Substitutions in a minibinder against a GNAT family acetyltransferase

The starting design is a 65-residue minibinder that lays two helices and a C-terminal tail against a GNAT family acetyltransferase from Bacteroidota.

Target sequence: MNFKEFPQLTTSRLCLRKLEESDWECVSFLRSDKTVNHFVQRPNADTKEKAIQFIENINLKFKSNQILYWCISLENEQRMIGSICLWNFSEDRKTAEIGYDLDPDFQNNGIMDESMKVVLSFGFSHLGLKKVEAFTHSKNDNSIKLLRRNKFRLKEGRIDKDNLEIIIFEVDRPAMVQG

Starting binder sequence: MWRRFFRSEAEYERAKRYLTRRILEALDEAAERGDPERYEEVAREGMAVYDALFDDDGRKSFRFV

In silico complex, binder last:
């Protein structure tokens, strides 16, 4: 497996790039802001030291083939405005979990939908994934709409034992159009 | 979290930073030598120790918006 180059992705208006140490302030915001984290309980990074440590942890997990974490920025801008990742790979590496967050000032502009489409395409075509899972709060209507727009289906009978308000979606790799 | 194996949050964070950097260095060394078996061994064994000692809130860390 080749871990030498980060798989940067682009769209007409977005750059999905590697997380860098210079992103620490945006990392700190995204992981600590109450609006961003309304539906999730996760460790905050409310100091520079904690944000830098998060970045180092992501780099370690990237180099050990455990996560692809993309910073989302607008094309021609360096400012990180959100993130999207594939992580929690199954042992056979055919299933991964997708995760994402976005600065509220940039929501409702189709940015995460655009990001999710390119990441799913990469996961299915380049990584050979057969299935992608998403865990979201049952009251997070915007996340649910986004997932359904991207063909995710609710997986009945799957339970997150740590939080019963979490529901689980999945999407399978599309059928091949050529053999 | 830190209480599992560490006396304080400060000790936990220092240990996590140290182990993270040691694993990254070992991966870089294996890559420089062109030793993919060693690279995969370091990644597997290093992350096993990392995950046993540190709780990054596992499956919750990167969920949703």
């Amino acid at each position: 497996m080749n871990f030498k180059e980060f798989p940067q992705l682009t769209t007409s208006r977005l750059c999905l790039r590697k997380l860098e140490e210079s992103d620490w302030e945006c990392v700190s915001f995204l992981r600590s802001d109450k609006t961003v984290n309304h539906f999730v309980q996760r460790p905050n990074a409310d100091t520079k030291e904690k944000a830098i440590q998060f970045i180092e942890n992501i780099n370690l997990k990237f180099k050990s083939n455990q996560i692809l974490y993309w910073c989302i920025s607008l094309e021609n801008e360096q400012r990180m405005i959100g993130s999207i990742c594939l992580w929690n790979f199954s042992e056979d590496r055919k299933t991964a979990e997708i995760g994402y967050d976005l600065d509220p000032d940039f929501q409702n502009n189709g940015i995460m939908d655009e990001s999710m489409k390119v990441v799913l395409s990469f996961g299915f075509s380049h990584l050979g994934l057969k299935k992608v899972e998403a865990f979201t709060h049952s009251k997070n209507d915007n996340s649910i709409k986004l997932l359904r727009r991207n063909k995710f289906r609710l997986k009945e009978g799957r339970i997150d034992k740590d939080n019963l308000e979490i529901i689980i979606f999945e999407v399978d790799r599309p059928a091949m159009v050529q053999g | 979290m830190w209480r599992r194996f560490f006396r304080s949050e400060a000790e936990y964070e220092r240990a996590k930073r140290y182990l993270t950097r040691r694993i990254l260095e070992a991966l870089d060394e294996a890559a420089e030598r062109g030793d993919p078996e060693r690279y995969e061994e370091v990644a597997r064994e290093g992350m096993a120790v990392y995950d046993a000692l540190f709780d990054d809130d596992g499956r919750k860390s990167f969920r949703f918006v």

The binder's helices meet the target helix running from E49 to S64, gathering around target L60, with salt bridges on either side. In the tail, binder F62 sits in a hydrophobic pocket formed by target F54, I58, I67, Y69, C85 and W87, while binder R63 pairs with target E97 and D160.

All structures and effects on binding described here are computed predictions, not laboratory measurements. Each mutant is compared with the reference, the best design so far, which is initially the starting design. Residues belong to the binder unless marked as the target's.

1. R17 forms a salt bridge with target E49, G58 grazes target W87, and F64 lies loosely near target Y100 and F135. If only mutants predicted to bind better are worth keeping, does R17K with G58A and F64N qualify? It doesn't; predicted binding is flat. K17 keeps the bridge, A58 makes only faint contact, and N64 hydrogen-bonds to target Y100 and the backbone of target F135. The new bonds may merely repay the cost of taking polar groups out of water.

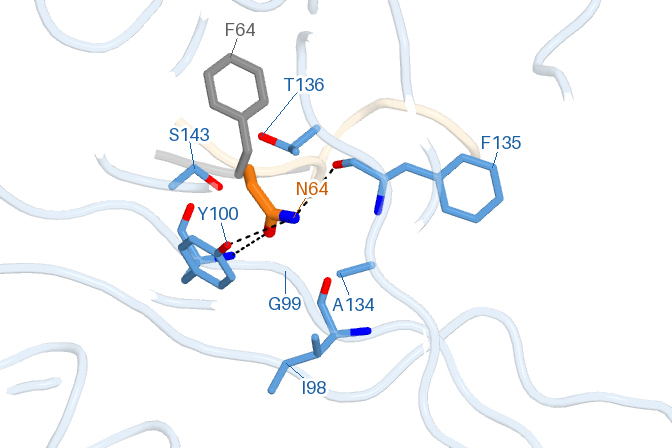
F64N is shown near target Y100 and F135, with the old side chain gray, the new one orange and target residues blue. Throughout, dashed lines are the polar contacts of just the one model drawn; the description keeps to bonds found in a majority of the models.

2. R59, late in the second helix, rests against target W87. What would you expect R59M to do to the strength of binding, if anything? Probably nothing, according to the prediction. M59 lies against target K61 instead, so one modest contact seems to replace another.

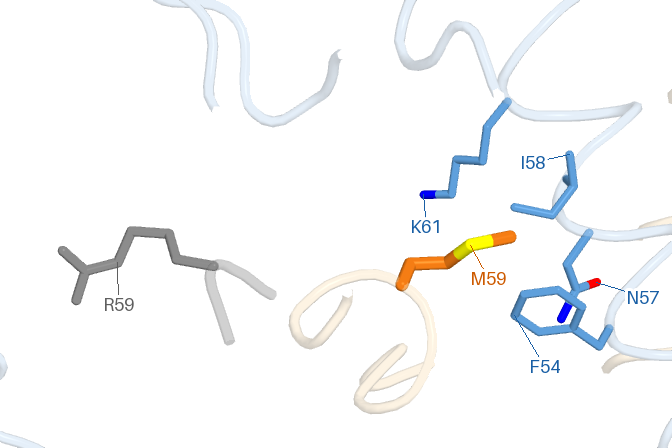
R59M is shown near target F54, N57, I58 and K61, with the old binder laid onto the new pose.

3. I23, in the first helix, touches target L60. Is I23V a gain-of-affinity substitution? No, predicted affinity is essentially unchanged. Valine still reaches target L60, which suggests that the extra carbon of isoleucine adds little.

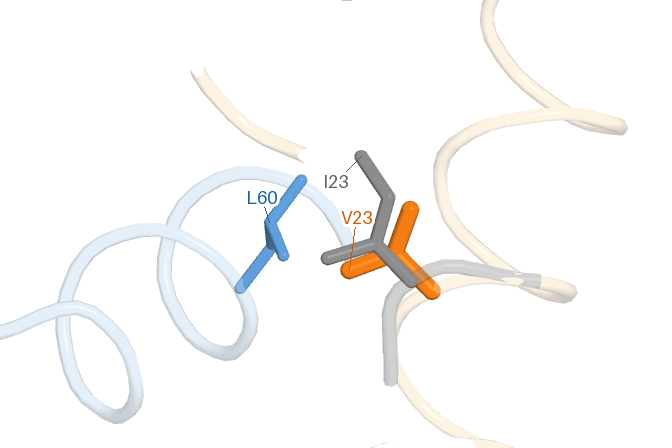
I23V is shown beside target L60.

4. E13 skims target Q53, F62 fills the pocket, and F64 is only loosely engaged. Does the mutant E13R, F62Y, F64Y earn a place by improving binding? It doesn't; computed binding stays level. Y62 keeps the pocket contacts and Y64 remains loose. R13 leans on target K50, where repulsion between like charges may offset the added packing.

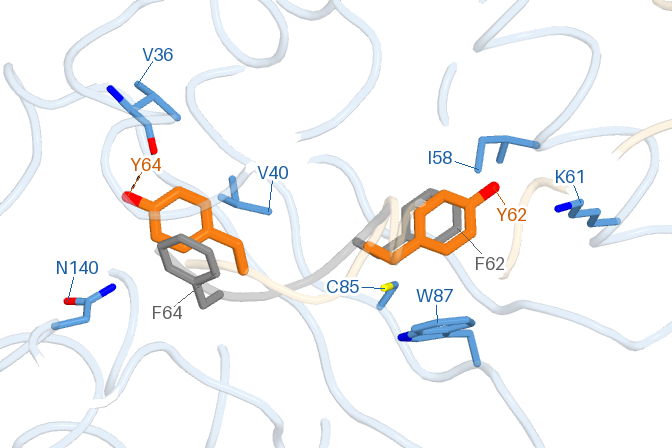
F62Y and F64Y are shown with target V40, I58, C85, W87 and N140.

5. Beyond the pocket-bound F62 and the loose F64, V65 rests on target Y100 and D101 and shares a backbone hydrogen bond with the former. How would you expect F62Q, F64N and V65R together to affect binding? They are predicted to weaken it. Q62 retains only target C85 and W87, N64 makes little contact, and R65 keeps only a backbone bond to target N140. S61 also loses its bond to target R31. A general loosening of the tail is plausible, but no single substitution can be blamed.

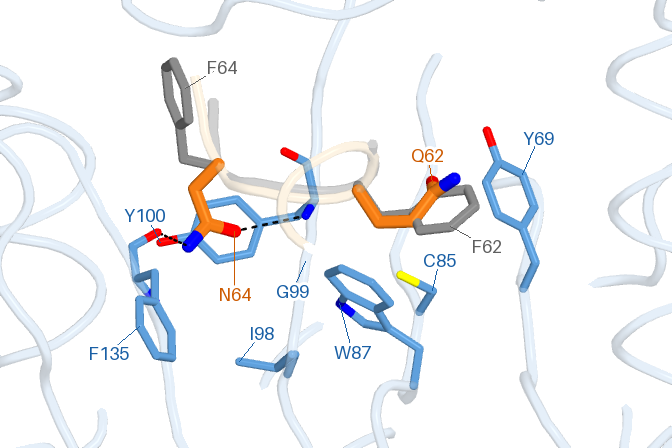
F62Q and F64N are shown with target Y69, C85, W87, Y100 and F135.

6. E13 brushes target Q53, while R59 and the pocket residue F62 both touch target W87. Do E13A, R59L and F62Y add up to a gain of affinity? No, modelled affinity is about the same. A13 stays peripheral, L59 scarcely reaches target W87, and Y62 remains in the pocket without contacting target Y69 or C85. The long, charged side chains at 13 and 59 appear dispensable.

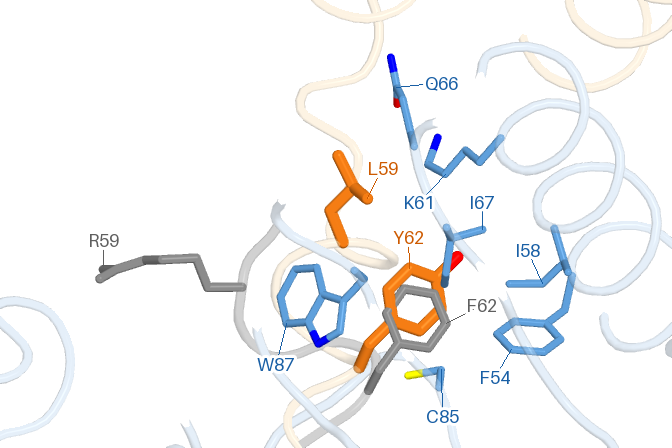
F62Y and R59L are shown with target F54, I58, K61, I67 and W87.

7. R17 pairs with target E49, Y50 hydrogen-bonds to target N57 and touches target L60, and K60 lies against target D162. With room only for improvements, does R17H with Y50H and K60S make the cut? It doesn't; predicted binding goes down. H17 trades the salt bridge for hydrogen bonds to target Q53 and E56, H50 loses the bond to target N57, and S60 only grazes target Q41 and R42. Removing positive charge near acidic residues may hurt, as may shrinking the ring at 50.

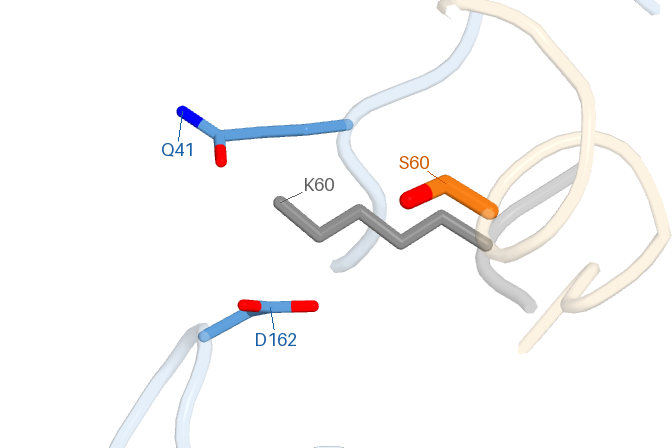
K60S is shown with target Q41 and D162.

8. F62 places its ring among the pocket's aromatic and aliphatic side chains. What, if anything, should F62M do to binding strength? Probably nothing; the prediction hardly moves. Methionine reaches the same target residues, suggesting that a flexible hydrophobic chain can stand in for the ring.

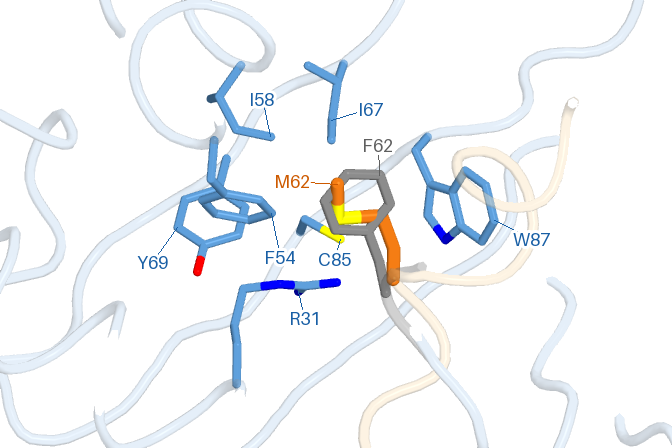
F62M is shown among target F54, I58, I67, Y69, C85 and W87.

9. L27 leans on target K63, M47 on target L60 and S64, and K60 on target D162. Is L27E with M47F and K60R a gain-of-affinity combination? No, it sharply reduces predicted affinity. The binder can no longer be placed reliably, so contacts cannot explain the loss. A charge at hydrophobic position 27 or a rigid ring at 47 might upset the packing of the helices, but that is conjecture.

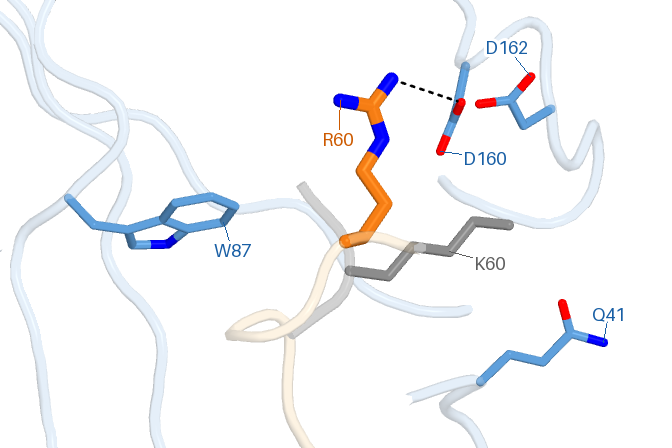
K60R is shown with target Q41, W87, D160 and D162.

10. F64 hovers near target V40, Y100 and D101 with little contact. If stronger binding is the requirement, does F64Y alone meet it? It doesn't; modelled binding is flat. Y64 settles against target V40, R42 and D101, while K60 loses contact with target D162. The tail may simply be exchanging one foothold for another.

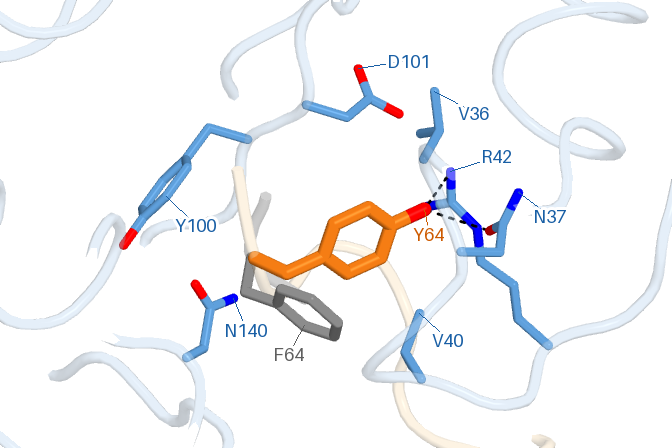
F64Y is shown with target V40, R42, Y100 and D101.

11. K16 rests on target Q53, P36 has no lasting target contact, and F62 occupies the pocket. What would you expect from K16Q, P36R and F62L together? They are predicted to strengthen binding, and this mutant becomes the reference. Q16 stays on target Q53, R36 reaches target F3, and L62 keeps all the pocket contacts except target I58. T20 and the backbone of R17 gain hydrogen bonds to target Q53. A broader grip by the helices could explain the gain, though the credit cannot be divided among the substitutions.

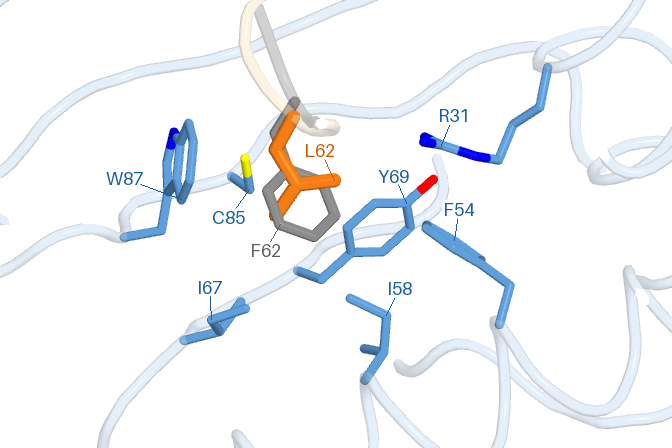
F62L is shown among target F54, I58, I67, Y69, C85 and W87.

12. In the new reference, R21 forms a salt bridge with target E56, D35 grazes target F3, and S61 hydrogen-bonds to target R31 and R42. Do R21Y, D35L and S61W raise affinity? No, they lower computed affinity. Y21 touches target E56 without the charge pairing, and L35 finds no steady partner. W61 meets target P43 and F54 but keeps only the backbone bond to target R31. The added bulk apparently fails to make up for the lost polar interactions.

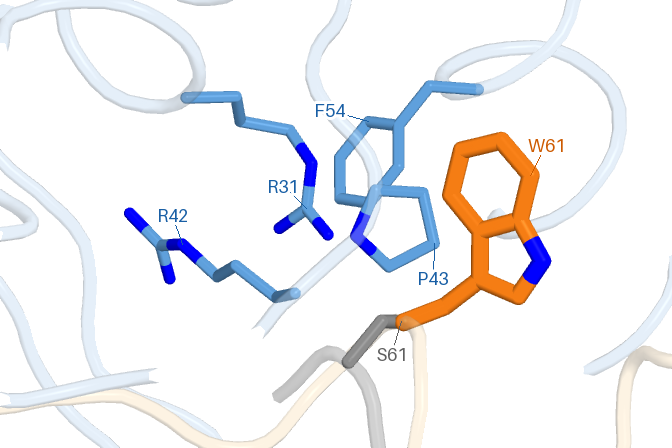
S61W is shown with target R31, R42, P43 and F54.

13. Y50 hydrogen-bonds to target N57 and lies against target L60. On a budget that covers only better binders, does Y50W qualify? It qualifies; predicted binding goes up, and Y50W joins the reference. W50 gives up the hydrogen bond but spreads across target N57, L60 and K61, while T20 gains a bond to target N57. The larger ring probably covers this face of the target helix more fully, and as the only substitution it earns the credit.

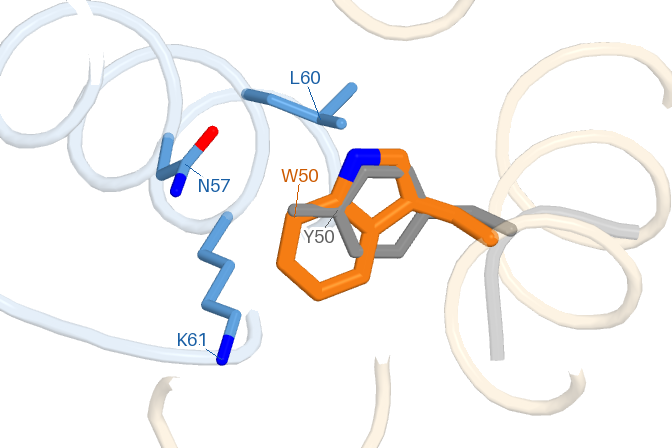
Y50W is shown against target N57, L60 and K61.

14. K60 now forms salt bridges with target D160 and D162, and F64 and V65 both rest on target Y100. What are K60R, F64P and V65R likely to do to binding? Probably nothing, as modelled. R60 bridges only to target D162, P64 fits against target G99, Y100 and T136, and R65 touches target V36 and D101 while adding backbone hydrogen bonds. R17 loses its bridge to target E49, so gains and losses may cancel. Tolerance of K60R here points toward L27E or M47F as the trouble in mutant 9.

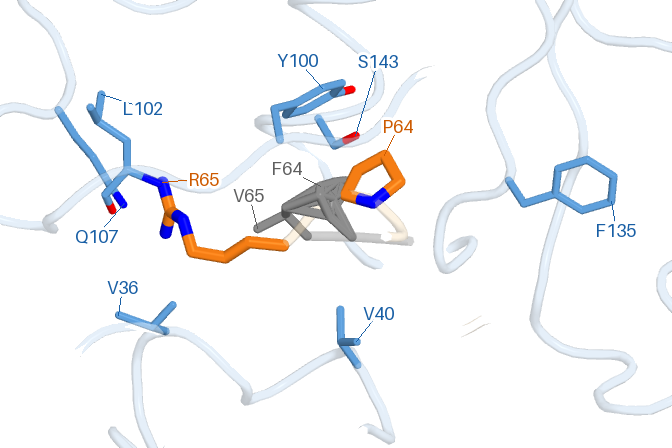
V65R and F64P are shown with target V36, V40, Y100 and F135.

15. R21 pairs with target E56, I23 touches target L60, and L62 sits in the pocket. Is R21H with I23L and L62S a gain-of-affinity mutant? No, predicted affinity is about unchanged. H21 hydrogen-bonds to target E56 and L23 stays on target L60, but S62 leaves the pocket and only brushes target Q41 and R42. The contacts do not explain why this costs so little.

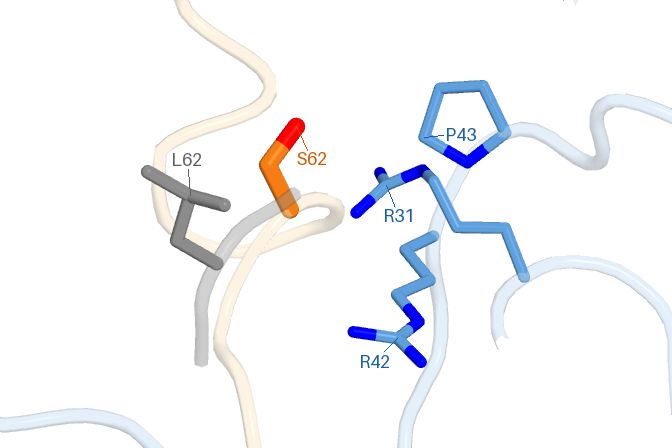
L62S is shown near target R31, R42 and P43, with the old binder laid onto the new pose.

16. R17 makes a salt bridge to target E49 and a backbone hydrogen bond to target Q53. Does R17K alone count as an improvement worth paying for? It doesn't; computed binding holds steady. K17 keeps the backbone bond and loses the bridge, which suggests that this charge pair contributes little.

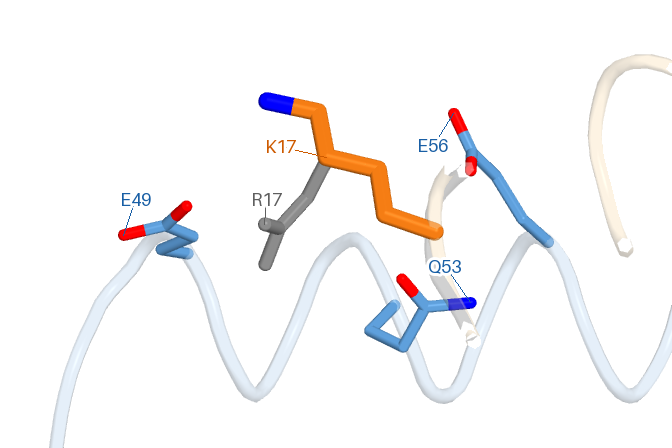
R17K is shown with target E49, Q53 and E56.

The best design overall is mutant 13, which carries K16Q, P36R, Y50W and F62L. It is predicted to bind far better than the starting design, and its interface is modelled with confidence.

Final binder sequence: MWRRFFRSEAEYERAQRYLTRRILEALDEAAERGDRERYEEVAREGMAVWDALFDDDGRKSLRFV

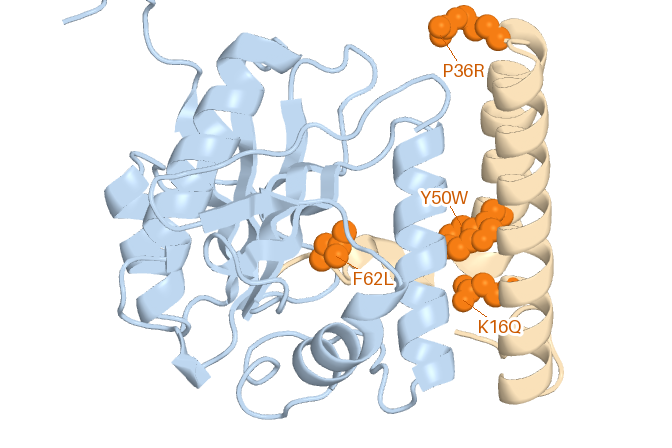
The whole final complex is shown with the target pale blue, the binder pale orange and the side chains that differ from the start as orange spheres.

The predictions favor a binder that covers the target helix around L60, using T20, I23, L24, M47 and W50. Tryptophan at 50 is the best-supported choice, while 23 accepts other aliphatic side chains. Around this patch, R21 pairs with target E56, and L27, D28 and Y39 engage target K63. Q16 on target Q53, R36 on target F3 and L62 in the pocket are favored as a set.

In the tail, the favored design keeps a small polar residue at 61 and positive charges at 60 and 63, facing target E97, D160 and D162, although 63 is never varied. Position 62 needs no aromatic ring and tolerates even serine in one combination, and extra contacts at 59 or 64 bring no predicted gain. The changes to avoid, each seen only alongside others, are a charge at 27 with a ring at 47, shorter side chains at 17, 50 and 60 together, bulky aromatics at 21 and 61, and polar residues at 62, 64 and 65 all at once.